Side-chain substitutions in a minibinder against a DUF192 protein

The target was a DUF192 domain-containing protein from Sphingomonadaceae.

Target sequence: MSACGGADGSEREAEAATVPVTVAGSGGTHRFTVELADTAAEQERGLMYRTDLKPDGGMLFAPYPPDGGPPREASFWMRNTPSPLDIIFIRADGTIARIAENTVPFSEAPVPSGEPVAAVLEIPGGRAAELGIAEGDRVDWPSRR

Starting binder sequence: SDEEEFQRLYEKLVDDNRKAYERAYKAYLKKKKEVREAGKNSGKNIRKVRKKRKRKMDKIMKKFVKGMRKLAKKFKNSPKVQEKLKQFIEFAQ

Backbone model:
């Protein structure tokens, strides 16, 4: 079960690499600068213990699964995660499969993707609705294939 | 021990935070449903519901962070507790 996480503090010495992510759809094009979790260990920790995400921050879990296998159904949770998140599940073709809005901090209830996915994007809870981001919107980042 | 007392206080802080968000989420869902069922209008009414939810979420986080700061002060002379607090970015280094 993959973990997803909480707040980002920019005062951490840029320990994690960040990547630009765009989400495009009928609500316009929106840009985020998020941390990349591309290993099993990074994806297991996610945003645990983070208390101060920037409005355009978050974490991209890519590739999913982290060992490069074919897309499969993901199950995420808010274990040890103090910030509410929108969890955005992304198909192999780059379109959003599901958005779990405003997940409850510290909840260990599973949040399933409901179908196979190739990446997951976590952003501050409520941002997807605020920006009009919806299922089917296109998500792009530099190394997406 | 200091570790046992810290753990108990930390678990209470976490539990209070989770319950506060659970209540806020239930209230948000109820209000969103009411606005949809009212039918008329309401891009403005949905935006108001979202704004109030955001303010409530910010208050809950602020209270959690204040609670963590109080724990850090209470146990400032406990090396083992300070090591555990390093997991949180505000207390790292």
């Amino acid at each position: 079960m993959s973990a997803c996480g909480g707040a980002d503090g920019s005062e951490r010495e840029a320990e994690a690499a960040t990547v630009p992510v765009t989400v495009a759809g009928s609500g316009g094009t929106h840009r985020f600068t998020v941390e990349l979790a591309d290993t099993a260990a990074e994806q297991e920790r996610g945003l645990m213990y983070r208390t101060d995400l920037k409005p355009d921050g978050g974490m991209l879990f890519a590739p999913y699964p982290p060992d490069g296998g074919p897309p499969r159904e993901a199950s995420f949770w808010m274990r040890n995660t103090p910030s509410p998140l929108d969890i955005i599940f992304i198909r192999a073709d780059g379109t959003i499969a599901r958005i779990a809005e405003n997940t409850v901090p510290f909840s260990e209830a599973p949040v399933p993707s409901g179908e196979p996915v190739a990446a997951v994007l976590e952003i501050p809870g409520g941002r997807a609705a605020e920006l009009g981001i919806a299922e089917g919107d296109r998500v792009d980042w530099p190394s997406r294939r | 021990s200091d570790e046992e007392e810290f753990q108990r206080l930390y678990e209470k802080l976490v539990d209070d935070n989770r319950k506060a968000y659970e209540r806020a989420y239930k209230a948000y869902l109820k209000k969103k449903k009411e606005v949809r069922e009212a039918g008329k209008n309401s891009g403005k009414n949905i935006r108001k519901v979202r704004k109030k939810r955001k303010r409530k979420m910010d208050k809950i986080m602020k209270k959690f962070v204040k609670g963590m700061r109080k724990l850090a002060k209470k146990f400032k002379n406990s090396p083992k507790v300070q090591e555990k607090l390093k997991q949180f970015i505000e207390f790292a280094q």

All structures and changes in binding described here were predicted by computation, not measured.

The first variant combined the binder substitutions Tyr21→Leu and Met61→His. Tyr21, on helix 1, had rested against the target's Pro84 and Pro105, and Met61, on helix 2, against its Thr51, Pro82 and Ser83. Predicted binding was far weaker, so the starting design remained the parent sequence. The variant could not be placed reliably on the target. The prolines may favor a broad ring and a flexible nonpolar chain, but neither substitution could be blamed alone.

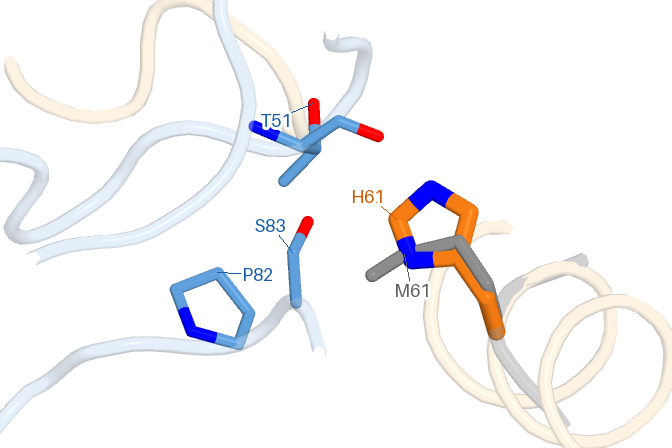
Met61→His overlaid on the earlier pose, with the old side chain gray, the new one orange, and target Thr51, Pro82 and Ser83 blue. The close-ups each come from a single predicted structure, whose polar contacts are dashed; only those that persist from model to model count as bonds in the text.

Arg53→Gly came with Phe64→Ile, both on helix 2. Arg53 had hydrogen-bonded to the target's Asn102, while Phe64 had touched its Pro82 and Phe106. The variant ranked worse. Gly53 made no lasting contact, Ile64 kept both partners, and the binder shifted position. Losing the ring could have hurt, as could placing a flexible glycine in a helix.

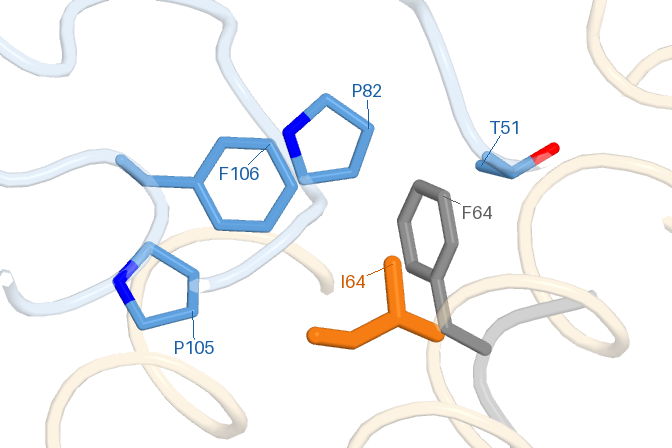
Phe64→Ile beside target Pro82 and Phe106.

Next came Arg18→Ile and Gln87→Val. Arg18, on helix 1, had grazed the target's loop from Val104 to Phe106, and Gln87, on helix 3, had hydrogen-bonded to its Tyr49. The pair was predicted to diminish binding. Ile18 settled against Phe106, while Val87 touched Tyr49 without a hydrogen bond, a loss that may have outweighed the added packing.

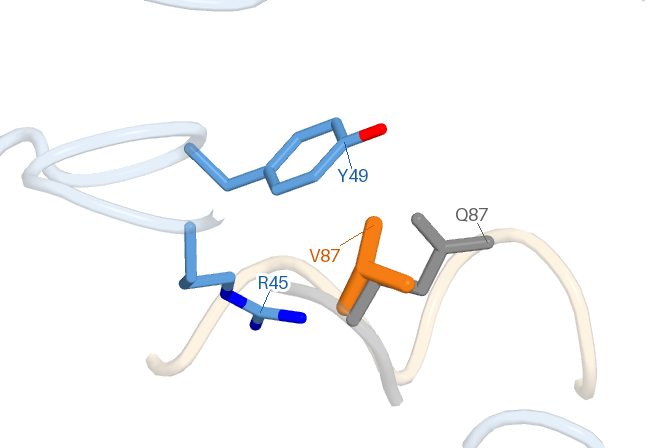
Gln87→Val with target Arg45 and Tyr49.

Phe64→Tyr added a hydroxyl to the ring lying against the target's Pro82 and Phe106. This variant was predicted to bind better and became the parent sequence. Tyr64 retained those contacts and reached target Thr51, suggesting that a polar tip suited the edge of this nonpolar patch. Elsewhere, binder Tyr10 and Glu90 gained hydrogen bonds to target Asn80 and Thr51, respectively, and binder Lys32 formed a salt bridge with target Glu101.

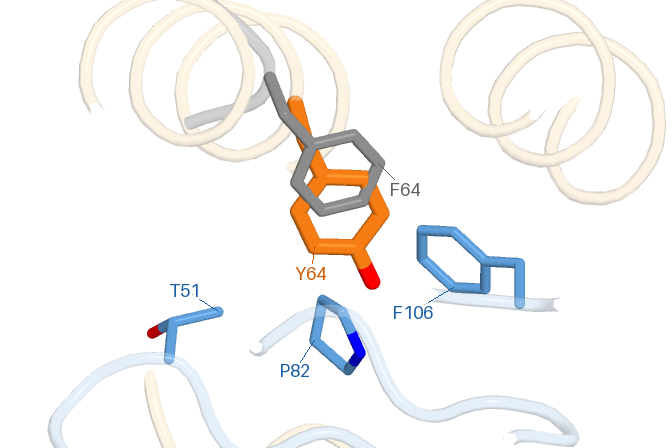
Phe64→Tyr among target Thr51, Pro82 and Phe106.

Val65→Thr and Gln87→Trp altered a helix 2 contact with target Thr51 and the hydrogen-bonding partner of target Tyr49. Predicted binding was about the same, and neither was kept. Thr65 still touched Thr51, and Trp87 lay against target Arg45 and Tyr49. Its larger surface perhaps offset the loss of polar contacts, including the Tyr49 bond and the Glu101 salt bridge.

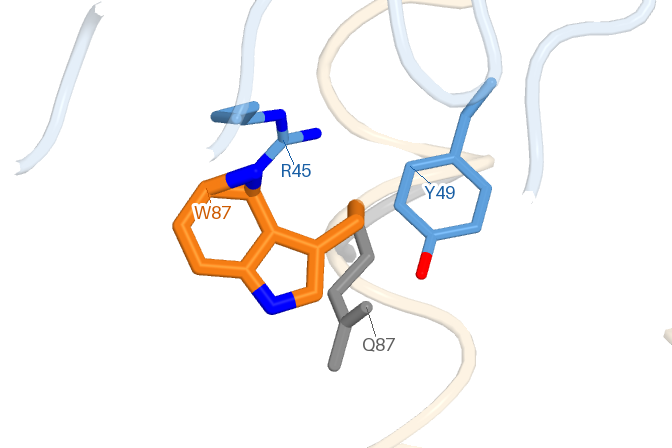
Gln87→Trp near target Arg45 and Tyr49.

Tyr21→Ser and Tyr25→Lys replaced two helix 1 rings, the first touching target Pro105 and the second target Asn102 and Val104. The variant scored far below the parent sequence. No dependable binding arrangement emerged, plausibly because a small polar group and a charged chain could not cover this loop as the rings had.

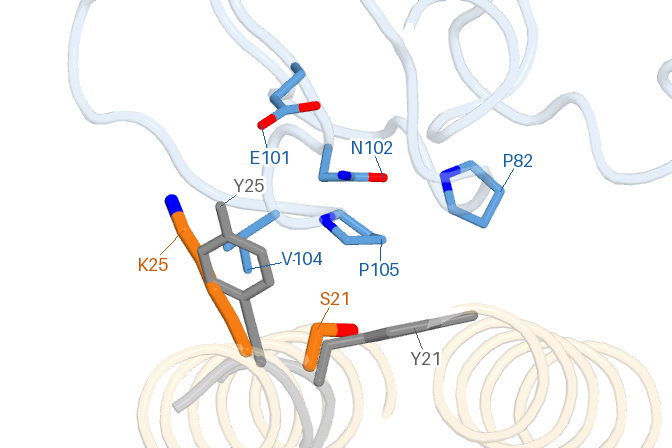
Tyr21→Ser and Tyr25→Lys overlaid on the earlier pose, near target Asn102, Val104 and Pro105.

Met57→Gln changed a helix 2 residue that had made no consistent target contact. It was predicted to boost binding and was carried forward. Gln57 met target Pro84, although binder Arg53 lost its hydrogen bond to target Asn102. Glutamine resembles methionine in length, and its amide may have better suited these partly polar surroundings.

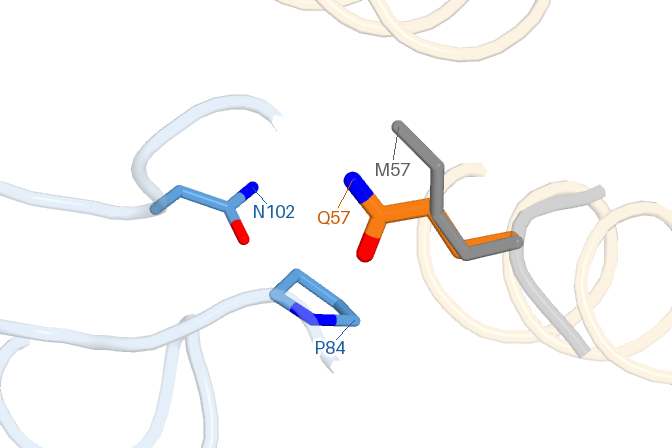
Met57→Gln with target Pro84 and Asn102.

Tyr64→Arg exchanged the ring that touched the target's Thr51, Pro82 and Phe106. The variant ranked far worse. Arg64 reached only the latter two, binder Met61 lost Pro82, and binder Tyr10 lost its bond to target Asn80. A flexible, charged side chain probably fitted poorly where a ring had packed against other rings.

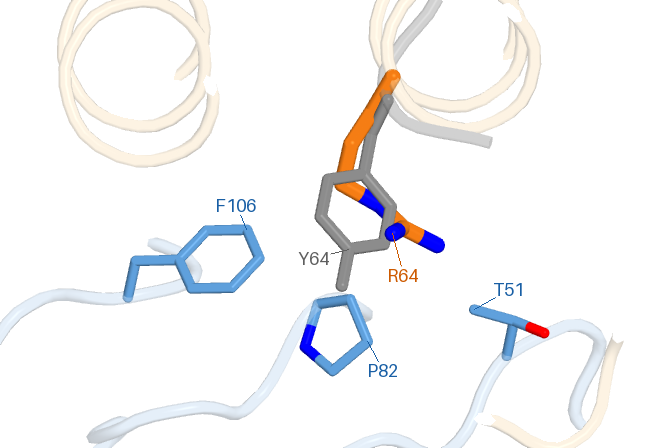
Tyr64→Arg beside target Thr51, Pro82 and Phe106.

Val14→Ala was paired with Ile89→Arg. Val14, on helix 1, had touched target Phe106, and Ile89, in the binder's terminal loop, had brushed target Arg45 and Arg50. The variant ranked about level and was not kept. Ala14 still reached Phe106, while Arg89 brought its positive charge near both arginines. The contacts did not explain why this carried no apparent cost.

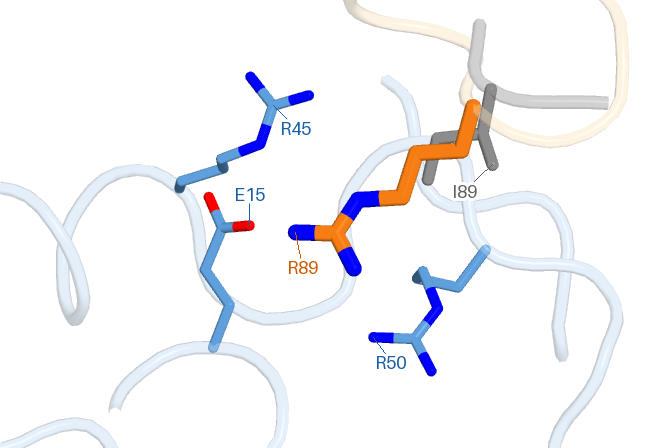
Ile89→Arg with target Glu15, Arg45 and Arg50.

Asn17→Ser and Ile89→Pro changed another helix 1 neighbor of target Phe106 and the same lightly engaged loop position. Predicted binding was stronger, and both entered the parent sequence. Ser17 stayed against Phe106, and Pro89 packed against target Tyr49 and Arg50. Binder Tyr25 also replaced binder Glu22 against target Val104. A smaller residue beside Phe106 or a stiffer loop could have helped.

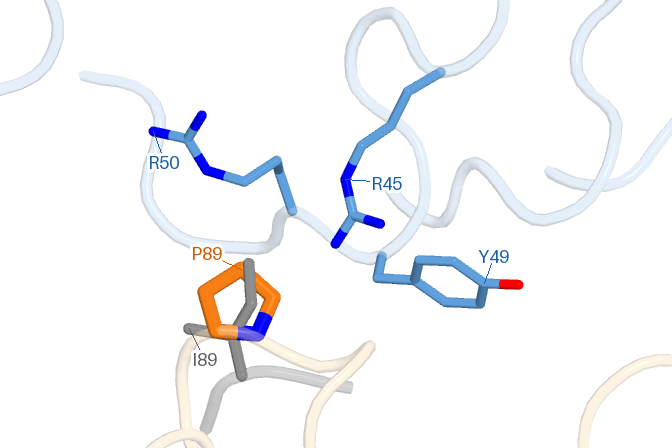
Ile89→Pro near target Arg45, Tyr49 and Arg50.

Phe88→Val shrank a loop residue resting on target Tyr49. Predicted binding hardly changed, and Phe88 stayed. Valine preserved the contact, suggesting that a ring was unnecessary here.

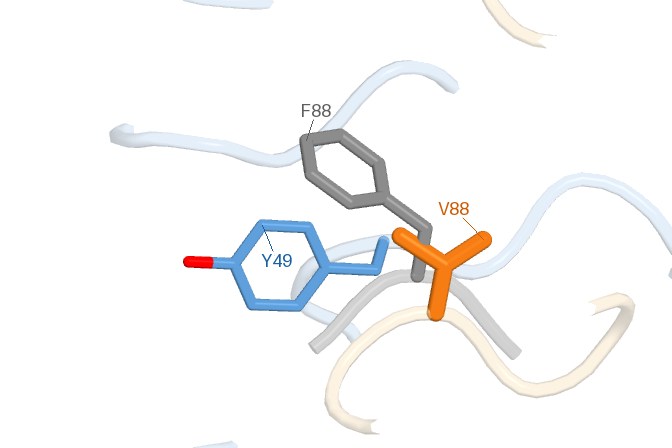
Phe88→Val beside target Tyr49.

Glu22→Trp enlarged a helix 1 residue that only skimmed target Val104. The variant scored about even with the parent sequence and was set aside. Trp22 leaned on Val104, but this possibly peripheral contact seemed to add little.

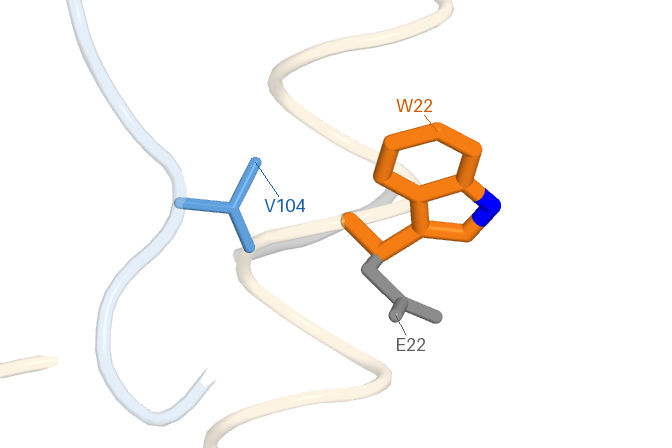
Glu22→Trp beside target Val104.

Tyr21→Lys was tested with Tyr28→Arg. Tyr21 had hydrogen-bonded to the backbone of target Pro82 and nestled against its Pro84, Pro105 and Phe106. Tyr28, further along helix 1, had scarcely reached target Asn102. The variant was predicted to bind far worse. Arg28 remained marginal, while Lys21 touched only target Val104 and Pro105, and several other contacts loosened. Losing the Tyr21 ring and hydroxyl was the likelier cause, though it was not isolated.

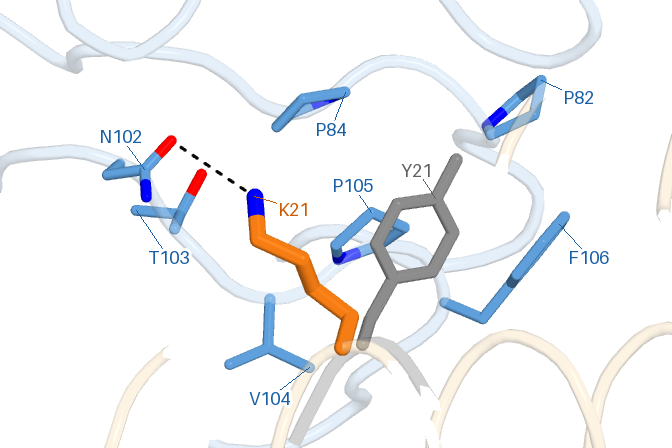
Tyr21→Lys among target Pro82, Pro84, Val104, Pro105 and Phe106.

Arg53→Ser shortened a side chain that, in this parent sequence, again hydrogen-bonded to target Asn102. Predicted binding held about steady, and Arg53 remained. Serine hardly reached Asn102, implying that the bond contributed little.

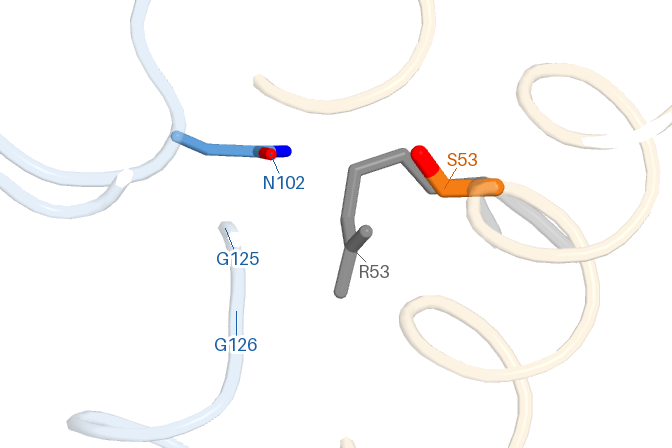
Arg53→Ser with target Asn102, Gly125 and Gly126.

Arg53→His put a ring in place of that same partner of target Asn102. It ranked alongside the parent sequence without replacing it. His53 made only glancing contact, and binder Tyr21 lost target Pro84, perhaps balanced by new contacts with target Ser107 and Thr51.

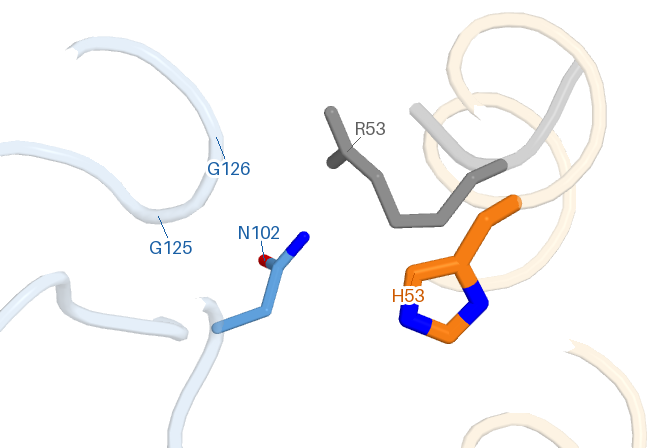
Arg53→His near target Asn102, Gly125 and Gly126.

Arg53→Lys offered target Asn102 a different long, positive side chain. The ranking was again similar, and the parent sequence stood. Lys53 kept the hydrogen bond and packing, yet fared like serine and histidine, possibly because water could satisfy Asn102 about as well.

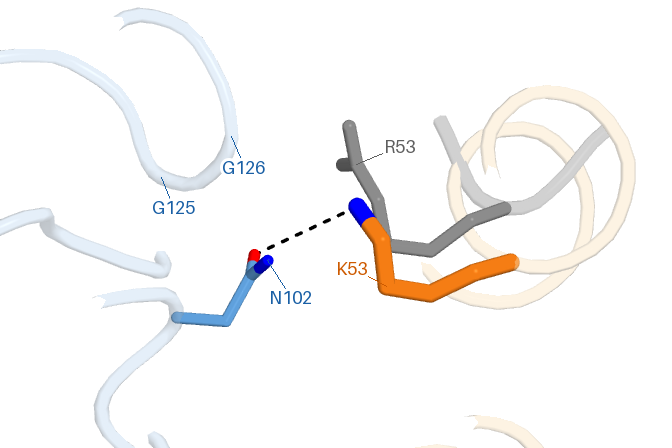
Arg53→Lys beside target Asn102, Gly125 and Gly126.

Pro89→Leu replaced the loop residue lying against target Tyr49 and Arg50. Predicted binding was essentially unchanged, and proline was retained. Leu89 merely brushed Arg50, while binder Glu90 gained a hydrogen bond to target Thr51. Proline thus appeared dispensable, hinting that Ser17 had mattered in the earlier pair.

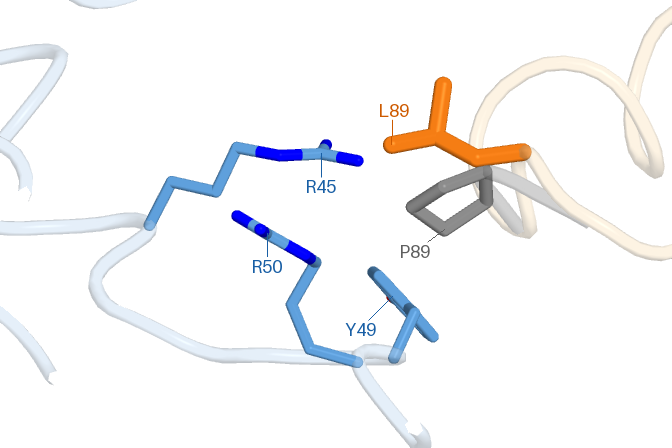
Pro89→Leu with target Arg45, Tyr49 and Arg50.

Val14→Ala and Glu90→Asp shortened a residue touching target Phe106 and a loop residue grazing target Thr51. The variant ranked about the same and was not adopted. Ala14 kept its contact, and Asp90 hydrogen-bonded to the backbone and side chain of Thr51. Binder Pro89 lost target Arg50, which may have canceled any benefit.

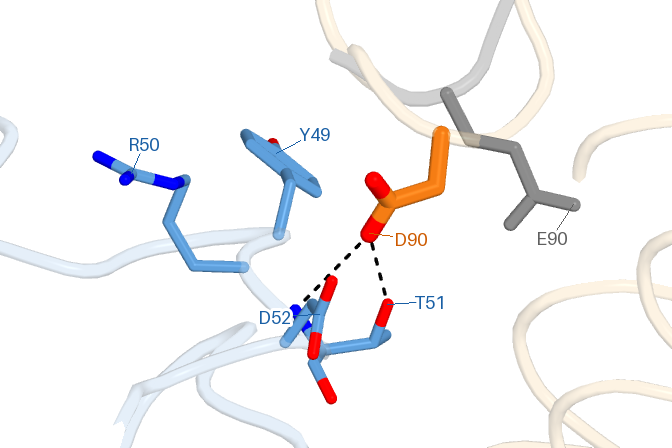
Glu90→Asp near target Tyr49, Arg50, Thr51 and Asp52.

The best design overall carried Asn17→Ser, Met57→Gln, Phe64→Tyr and Ile89→Pro. It was predicted to bind far better than the start, with a confidently modeled interface.

Final binder sequence: SDEEEFQRLYEKLVDDSRKAYERAYKAYLKKKKEVREAGKNSGKNIRKVRKKRKRKQDKIMKKYVKGMRKLAKKFKNSPKVQEKLKQFPEFAQ

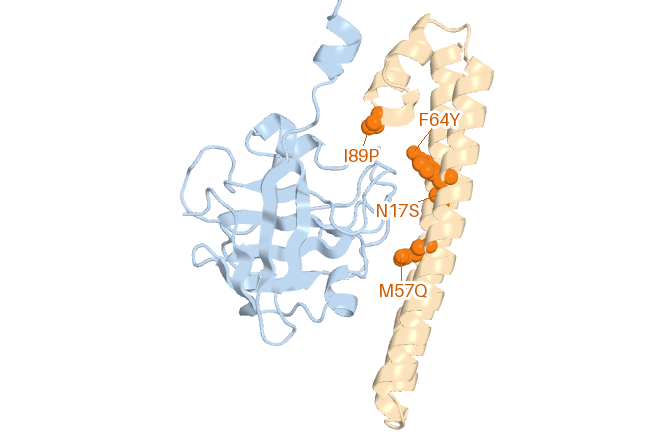
The final complex, with the target pale blue, the binder pale orange and side chains differing from the start as orange spheres.

The predictions favored aromatic rings against the target loops bearing Pro82, Pro84, Pro105 and Phe106. Tyrosine at binder position 64 had the clearest support, and glutamine at 57 also helped on its own. Tyr21 appeared central, since every variant lacking it ranked far worse, although each carried a second substitution. Tyr25 and Met61 packed nearby but were changed only alongside it. Ser17 and Pro89 were favored as a pair, and position 87 seemed to suit either a hydrogen-bonding amide or a broad ring against target Tyr49.

Binder positions 14, 22, 53, 65, 88, 89 and 90 each tolerated alternatives, and extra contacts there did not reliably strengthen predicted binding. The predictions argued most strongly against trading the rings at 21 and 64 for charged or smaller side chains.